Mutating a minibinder against an HPt domain-containing protein

The target is an HPt domain-containing protein from Candidatus Brocadiaceae.

Target sequence: MEDNMNFIDDVEIVKEFLVESNDHLDDVESKILELEKNSKDVDLVNAIFRPIHSIKGSVGFLGLKDIGKVSHELETLLDEARKFKIKITPEIIEVLYEGVDILKKTERNYSKQDR

Starting minibinder, 94 residues: SNFFAGLNAKNITYEEFVEILQEQADDVKEEIKEEEDEVKKELLKVILEVIENPKKFSKSQLFRIILLIFMALMDDDEGREEKLKRIIKIIDEN

Structure prediction before any mutation:
Amino acid sequence: MEDNMNFIDDVEIVKEFLVESNDHLDDVESKILELEKNSKDVDLVNAIFRPIHSIKGSVGFLGLKDIGKVSHELETLLDEARKFKIKITPEIIEVLYEGVDILKKTERNYSKQDR
Amino acid sequence: SNFFAGLNAKNITYEEFVEILQEQADDVKEEIKEEEDEVKKELLKVILEVIENPKKFSKSQLFRIILLIFMALMDDDEGREEKLKRIIKIIDEN
């Protein structure tokens, strides 16, 4: 019996993941704008953190290395913010927004390649 | 917890993948004990069942289950419950 591993063999569920990830990143952008006005809201930071954390976990699994560094850096910032190790400043907001914009555009490029 | 960190190689064999999952079982059990979100706790229990019984599943089933888990982790409570139902259906097919 051959042990021929094809680790990424369900294109349909990968497409579903990318669509949902992009929808969540749109929502994250809106939450980052809200966070600018409510910078001490831990629940809002957690709401931004969860999709970023999942995206970071998935990019290693799917081999999407271009996204991995950005998602890791965003996750680190959000994790430190939710633990009160850093303050959410206007500079942090700009970094979060720019990082999420990069994730959205890169995920869209992957989605186009599979169309 | 980052229990999928050891899976950062799309070129790993099925046997290596199963081994990595099984090594995380104790950490998942401890995370279940401390988790207060009922939907996330149920997700962790499903993950534990998969990693304790990985040979029940084909490569395709495991791949689908793992991506559904990642989607569930992004979702709100309703979206997470929908993903959990799909994972459970795959588990029940075995």
């Amino acid at each position: 019996m051959e042990d021929n591993m094809n680790f990424i063999d369900d294109v349909e569920i990968v497409k579903e993941f990318l669509v949902e990830s992009n929808d969540h990143l749109d929502d994250v952008e809106s939450k980052i704008l809200e966070l600018e006005k409510n910078s001490k809201d831990v629940d809002l930071v957690n709401a931004i953190f969860r999709p970023i954390h999942s995206i970071k976990g998935s990019v290693g699994f799917l081999g999407l290395k271009d996204i991995g560094k950005v998602s890791h850096e965003l996750e680190t910032l959000l994790d430190e913010a939710r633990k009160f190790k850093i303050k959410i400043t206007p500079e942090i907001i700009e970094v979060l927004y720019e990082g999420v914009d990069i994730l959205k555009k890169t995920e869209r490029n992957y989605s186009k390649q599979d169309r | 917890s980052n229990f999928f960190a050891g899976l950062n190689a799309k070129n790993i064999t099925y046997e290596e993948f199963v081994e990595i999952l099984q090594e995380q079982a104790d950490d998942v059990k401890e995370e279940i004990k401390e988790e207060e979100d009922e939907v996330k706790k149920e997700l962790l229990k499903v993950i534990l069942e998969v990693i304790e019984n990985p040979k029940k599943f084909s490569k395709s089933q495991l791949f689908r289950i793992i991506l559904l888990i990642f989607m569930a982790l992004m979702d709100d409570d309703e979206g997470r419950e929908e993903k959990l139902k799909r994972i459970i259906k795959i588990i029940d097919e075995n």

Every structure and binding outcome here is a computed prediction, not a measurement.

1. Problem: Is making p.Phe70Tyr and p.Arg86Lys in the starting binder likely to improve, impair or maintain binding? Solution: Likely to impair it greatly. The tyrosine's hydroxyl hydrogen-bonds to the backbone of target Gly57, but the ring no longer rests against target Phe61. Binder Lys86, though still positive, loses arginine's salt bridge to target Glu16. Either loss could be responsible.

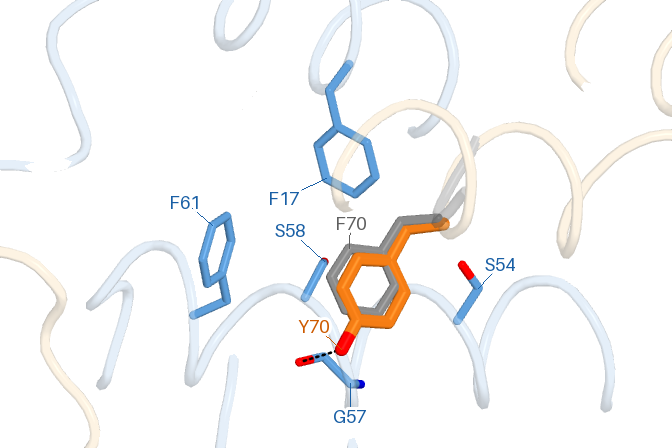
Binder p.Phe70Tyr near target Ser54, Gly57 and Phe61, with the old side chain gray, the new one orange and target residues blue. Throughout, dashed lines are the polar contacts of just the one model drawn; a bond that most other predictions lack is treated as absent in the text.

2. Problem: Do p.Phe70Pro, p.Leu73Ala and p.Arg86Asp loosen the binder's predicted hold? Solution: Yes, severely, and no reliable complex emerges. Proline removes the ring lying across target Gly57, Ser58 and Phe61 and probably distorts the binder's third helix. Aspartate brings a negative charge to the position that paired with target Glu16. Binder Leu73 only grazed the target, so it seems the least likely culprit.

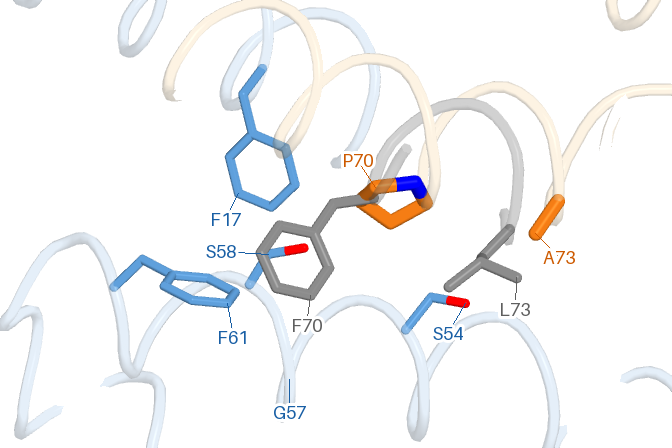
Binder p.Phe70Pro and p.Leu73Ala, with target Phe17, Ser54, Gly57, Ser58 and Phe61.

3. Problem: Is the mutant with p.Phe63Tyr and p.Lys83Arg expected to keep, gain or lose binding? Solution: Likely to lose binding. Binder Phe63 nestled among target Phe7, Asp10, Ile13, Val14, Phe61 and Leu62, whereas tyrosine keeps only Asp10 and Leu62. Binder Arg83 bridges to target Glu16 as well as Glu20, but the pose shifts and salt bridges to target Asp3 and Asp10 disappear, perhaps outweighing that gain.

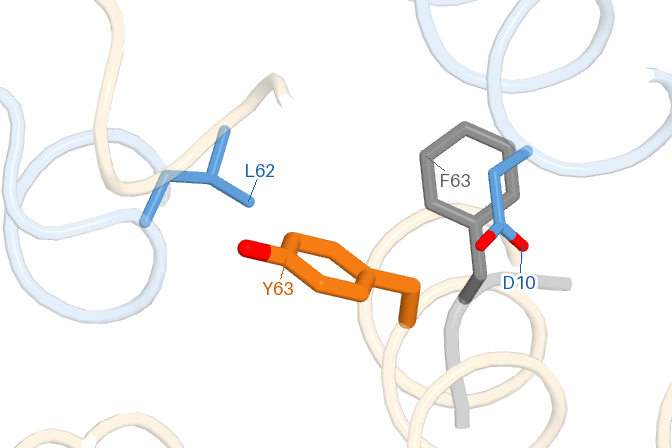
Binder p.Phe63Tyr with target Asp10 and Leu62, the old binder superimposed on the new pose.

4. Problem: With p.Ala9Arg and p.Thr13Glu, would you predict a stronger or weaker binder? Solution: Neither; it is comparable to before, and the starting design remains the running best. Both new charges sit in the binder's opening loop without a lasting target contact. The pose moves, bringing binder Phe3 onto target Val14, Leu64 and Tyr110 while binder Lys59 loses its bonds to target Asp3 and Asn4. These changes may cancel out.

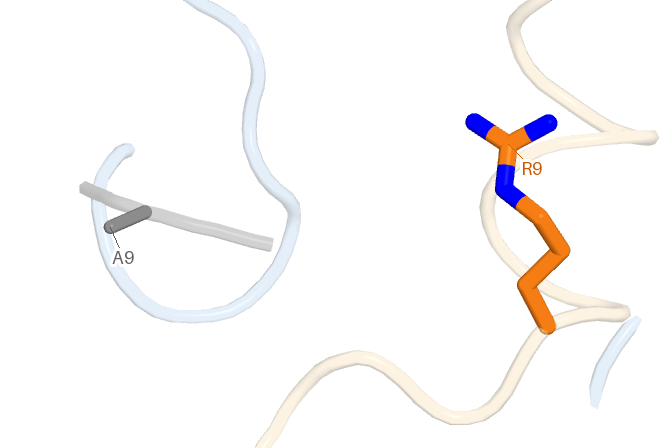
Binder p.Ala9Arg, the old binder superimposed on the new pose, with no target residue near enough to draw.

5. Problem: What is the expected outcome of p.Lys10Gln and p.Met71Gln relative to the running best? Solution: Likely much impaired, with no trustworthy pose. From the third helix, binder Met71 reached target Ile13, Glu16, Phe17 and Glu20. Glutamine is similar in length but polar, probably a poor match for the greasy isoleucine and phenylalanine. Binder Lys10 only brushed the target, though its role cannot be separated.

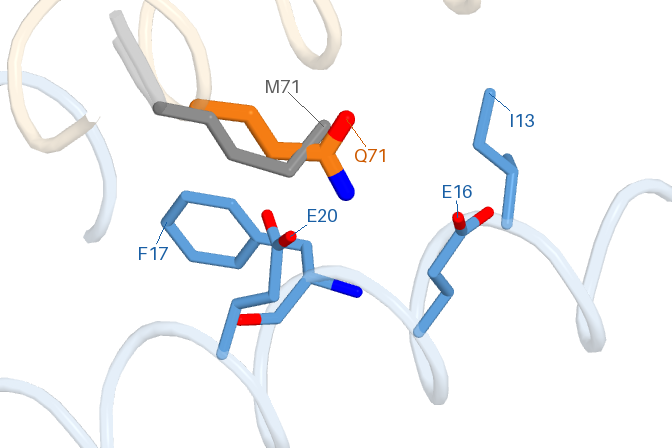
Binder p.Met71Gln with target Ile13, Glu16, Phe17 and Glu20.

6. Problem: Are p.Ile12Leu, p.Leu67Asp and p.Asp75Lys together likely to improve, impair or maintain binding? Solution: Likely to impair it greatly; the binder cannot be placed with confidence. Binder Leu67 sat against target Ile13, Val14, Phe61 and Leu62, where burying a charge should be costly. Lysine at binder position 75 might relieve repulsion from target Glu20, but replaces a hydrogen-bond partner of target His24. Binder Ile12 made only glancing contact.

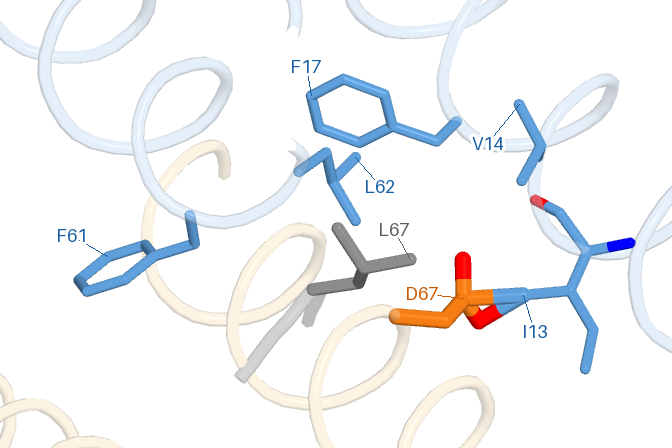
Binder p.Leu67Asp with target Ile13, Val14, Phe17, Phe61 and Leu62.

7. Problem: Do p.Ala5Glu and p.Leu73Ala loosen the predicted hold? Solution: No, it becomes firmer, and this mutant is the new running best. Binder position 5 has no stable target contact before or after, and position 73 still just skims target Arg50 and Ser54, so any benefit looks indirect. In the shifted pose, binder Phe3 settles on target Val11, Val14 and Lys15, and binder Arg80 no longer crowds the like charge of target Arg50.

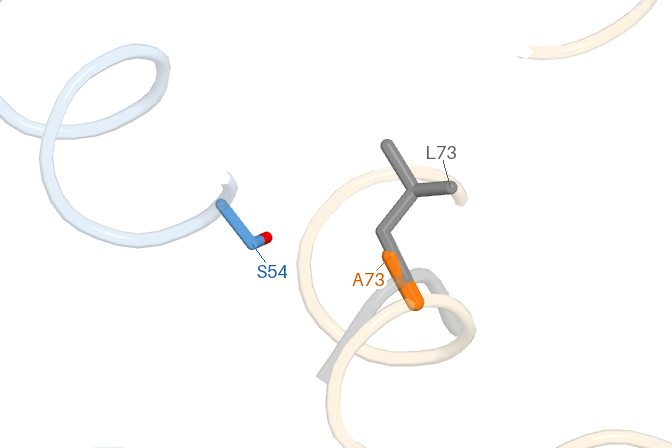
Binder p.Leu73Ala beside target Ser54.

8. Problem: Is the mutant with p.Phe3Gln, p.Ile20Val and p.Arg64Thr expected to keep, gain or lose binding? Solution: Likely to lose a great deal, with no dependable pose. Glutamine replaces the binder ring newly lodged on target Val11, Val14 and Lys15. Valine shortens a first-helix side chain that touched target Phe61, and threonine has far less reach than the arginine lying against target Asp10 and Ile13. All could cost packing.

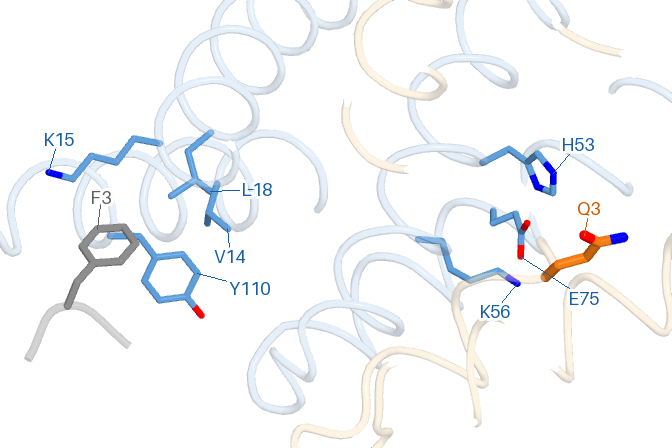
Binder p.Phe3Gln superimposed on the earlier design's pose, with target residues including Val14, Lys15, Leu18 and Tyr110.

9. Problem: With p.Asn8Phe and p.Phe63Arg, would you predict a stronger or weaker binder? Solution: Weaker. Binder Arg63 gives up most of phenylalanine's hydrophobic contacts, retaining target Phe61 and forming a salt bridge with target Asp10. Binder Phe8, replacing an asparagine at the fringe, covers target Phe7, Asp10, Val11 and Val14. Binder Phe3 leaves target Val11, Val14 and Lys15, so the two loop rings may be competing for one surface.

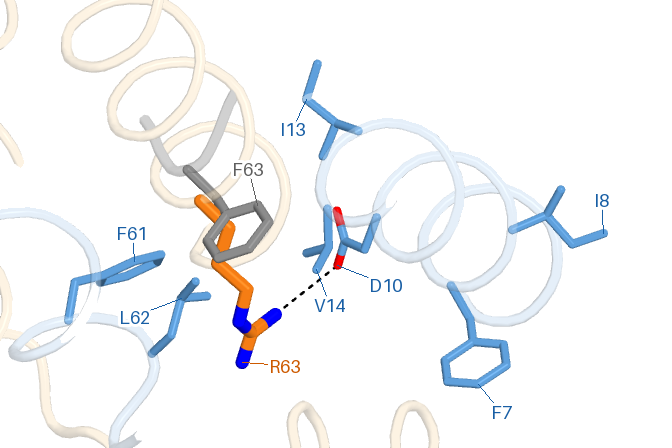
Binder p.Phe63Arg with target residues including Phe7, Asp10, Val14 and Phe61.

10. Problem: What is the expected outcome of p.Ala9Ser, p.Asp27Ala and p.Arg64Tyr relative to the running best? Solution: Likely impaired. Alanine cannot make the hydrogen bond that binder Asp27, in the first helix, made to target His53. Binder Tyr64 keeps target Ile13 but not Asp10, and binder Ser9 makes no lasting contact. The pose also shifts, taking binder Phe3 off target Val11 and Lys15, so there are several plausible causes.

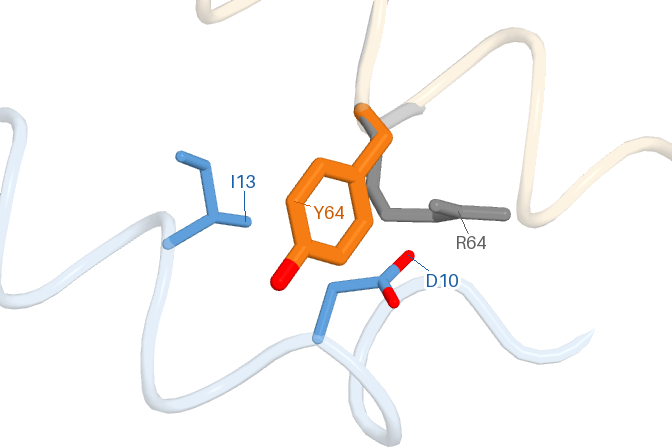
Binder p.Arg64Tyr with target Asp10 and Ile13.

11. Problem: Are p.Lys10Pro and p.Phe63Tyr likely to improve, impair or maintain binding? Solution: Likely to impair it. Binder Tyr63 preserves most of phenylalanine's contacts this time, missing target Ile8 and Leu62. Proline, which has no backbone amide hydrogen, loses binder Lys10's backbone bond to target Gly63 and its contact with target Lys65. Binder Phe3 again comes off its patch, suggesting that the opening loop is disturbed.

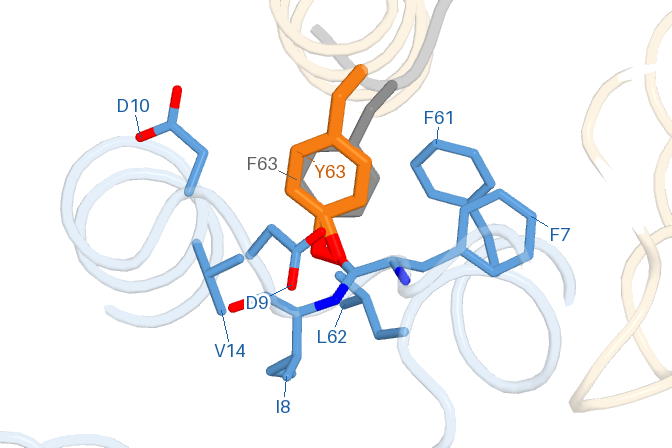
Binder p.Phe63Tyr with target residues including Phe7, Ile8, Asp10 and Leu62.

12. Problem: Do p.Glu35Asp, p.Phe63Arg and p.Leu67Ile loosen the predicted hold? Solution: No, it becomes firmer, and all three pass into the running best. Binder Arg63 again trades broad packing for a salt bridge to target Asp10 while touching Phe61. Binder Ile67 loses target Val14 but stays against Ile13, Phe17, Phe61 and Leu62, and binder position 35 remains out of steady contact. Arginine also appeared in mutant 9, so its value may depend on the accompanying mutations; the contacts alone do not explain the gain.

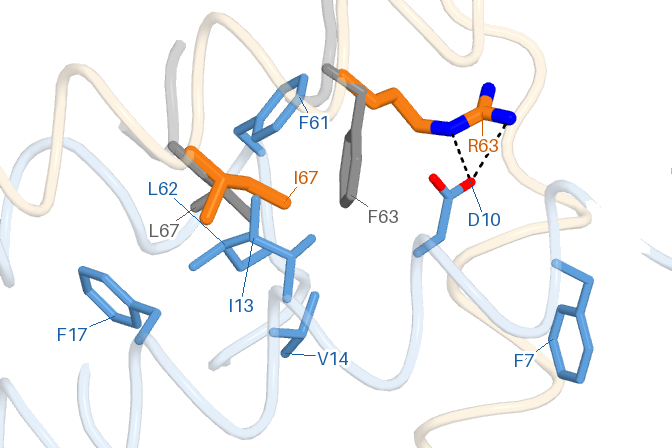
Binder p.Phe63Arg and p.Leu67Ile with target residues including Asp10, Ile13, Phe61 and Leu62.

13. Problem: Is the mutant with p.Glu31Asp and p.Met74Pro expected to keep, gain or lose binding? Solution: Likely to lose heavily, and no convincing complex forms. Binder Met74 fitted among target Phe17, Ser21, His24 and Pro51, with a backbone hydrogen bond to His24. Proline lacks that reach and may kink the end of the third helix. Binder Glu31 scarcely met target Arg50, making its shortening the weaker suspect.

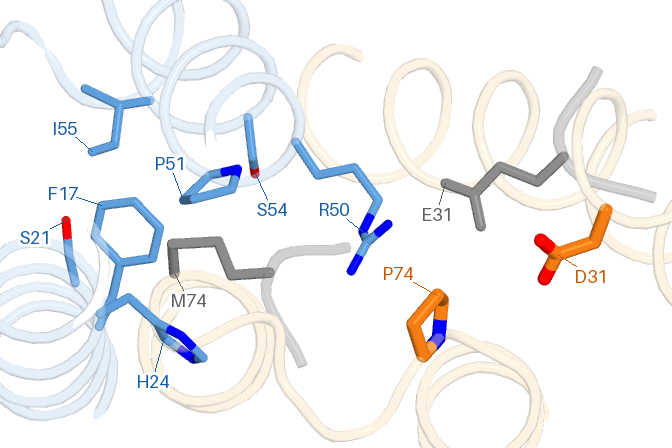
Binder p.Met74Pro and p.Glu31Asp superimposed on the earlier design's pose, with target residues including Phe17, His24, Arg50 and Pro51.

14. Problem: With p.Glu5Leu, p.Phe70Val and p.Arg86Leu, would you predict a stronger or weaker binder? Solution: Much weaker, with no reliable pose. Valine is probably too small to replace binder Phe70 across target Phe17, Gly57, Ser58 and Phe61, and leucine cannot reproduce binder Arg86's salt bridge to target Glu16. Binder Glu5 had no regular partner. As in mutants 1 and 2, binder positions 70 and 86 change together, so their effects stay entangled.

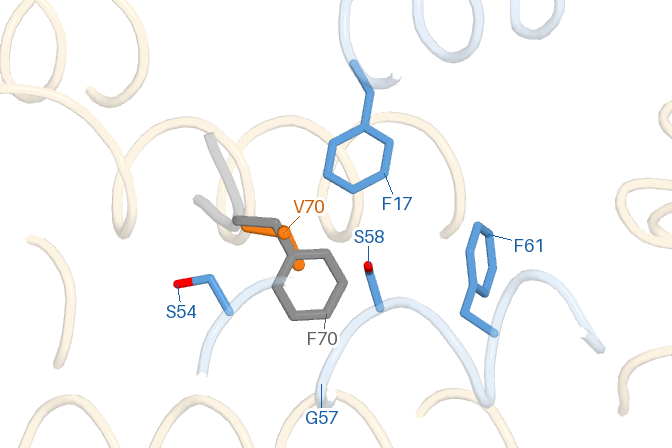
Binder p.Phe70Val with target Phe17, Ser54, Gly57, Ser58 and Phe61.

15. Problem: What is the expected outcome of p.Lys10Phe and p.Met71Trp relative to the running best? Solution: Likely much impaired. Binder Phe10 finds target Phe7 and Asp10 but gives up lysine's hydrogen bonds to the backbone of target Gly60 and Phe61. Binder Trp71 keeps target Glu16, Phe17 and Glu20 while losing Ile13, and the pose shifts. A bulky, rigid ring may fit less well here than flexible methionine.

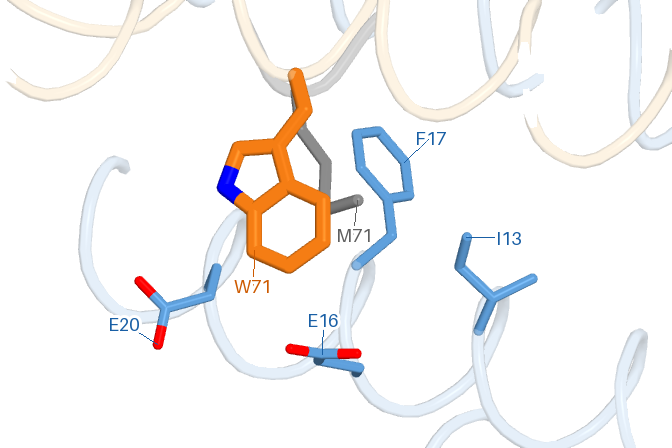
Binder p.Met71Trp with target Ile13, Glu16, Phe17 and Glu20.

16. Problem: Are p.Asn2His, p.Ser60Thr and p.Arg86His likely to improve, impair or maintain binding? Solution: Likely to impair it. Each mutation removes a polar link: binder Asn2's hydrogen bond to the backbone of target Gln113, binder Ser60's to target Asp10, and binder Arg86's salt bridge to target Glu16. The replacements are also polar but make little or no contact in the altered pose, suggesting that length and geometry matter too.

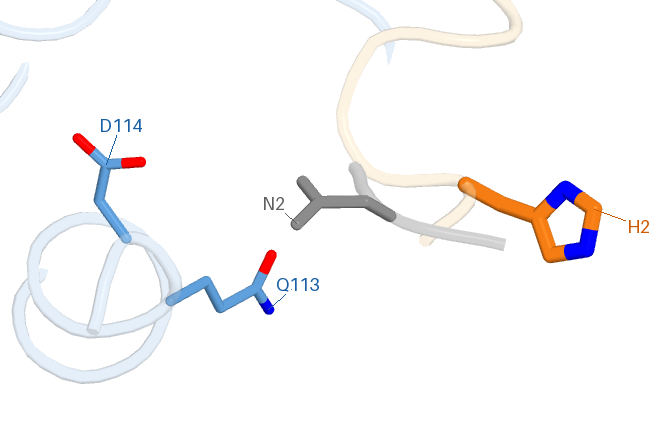
Binder p.Asn2His with target Gln113 and Asp114.

17. Problem: Do p.Ala9Phe and p.Arg64Lys loosen the predicted hold? Solution: No, it becomes firmer, and the running best takes both. Where binder Ala9 made no steady contact, phenylalanine lies against target Asp10, Phe61 and Leu62. Binder Lys64 only grazes target Ile13, which arginine touched more fully. Binder Phe4 also gains target Leu18, and binder Leu7 gains target Val11. Better hydrophobic anchoring of the loop is a plausible reason, although neither mutation is tested alone.

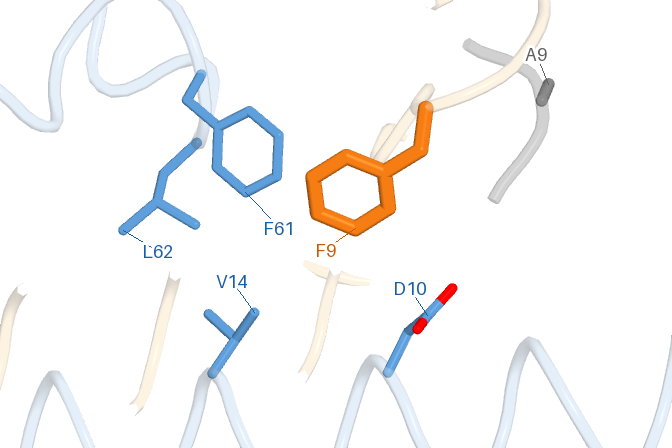
Binder p.Ala9Phe with target Asp10, Val14, Phe61 and Leu62, the old binder superimposed on the new pose.

Mutant 17 is the best overall, with a confidently modelled interface and far better predicted binding than the start. It carries p.Ala5Glu, p.Ala9Phe, p.Glu35Asp, p.Phe63Arg, p.Arg64Lys, p.Leu67Ile and p.Leu73Ala.

Final sequence: SNFFEGLNFKNITYEEFVEILQEQADDVKEEIKEDEDEVKKELLKVILEVIENPKKFSKSQLRKIIILIFMAAMDDDEGREEKLKRIIKIIDEN

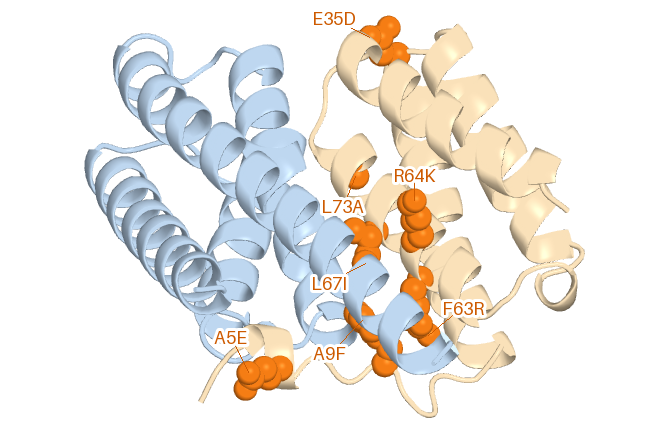
The final complex, with the target pale blue, the binder pale orange and side chains that differ from the start as orange spheres.

What does this target want? With every mutation tested in company, the lessons are inferences. The predictions favor a hydrophobic helix face over target Ile13, Phe17, Phe61 and Leu62: leucine or isoleucine at binder position 67, phenylalanine at 70, and flexible methionines at 71 and 74. They also favor a greasy opening loop, with binder Phe3, Phe4 and Leu7 spread over target Val11, Val14 and Leu18, and binder Phe9 against target Phe61 and Leu62.

Around that core, the favored design places positive side chains opposite the target's acids: binder Arg63 with Asp10, Lys83 with Glu20, and Arg86 with Glu16. Binder Asn2, Asp27 and Ser60 add hydrogen bonds to target Gln113, His53 and Asn6, respectively.

The predictions disfavor proline in the binder's third helix, charged or polar replacements at positions 67 and 71, tryptophan at 71, tyrosine at 63, replacing Phe70 and Arg86, and loop mutations that dislodge Phe3 or remove Lys10's hydrogen bonds.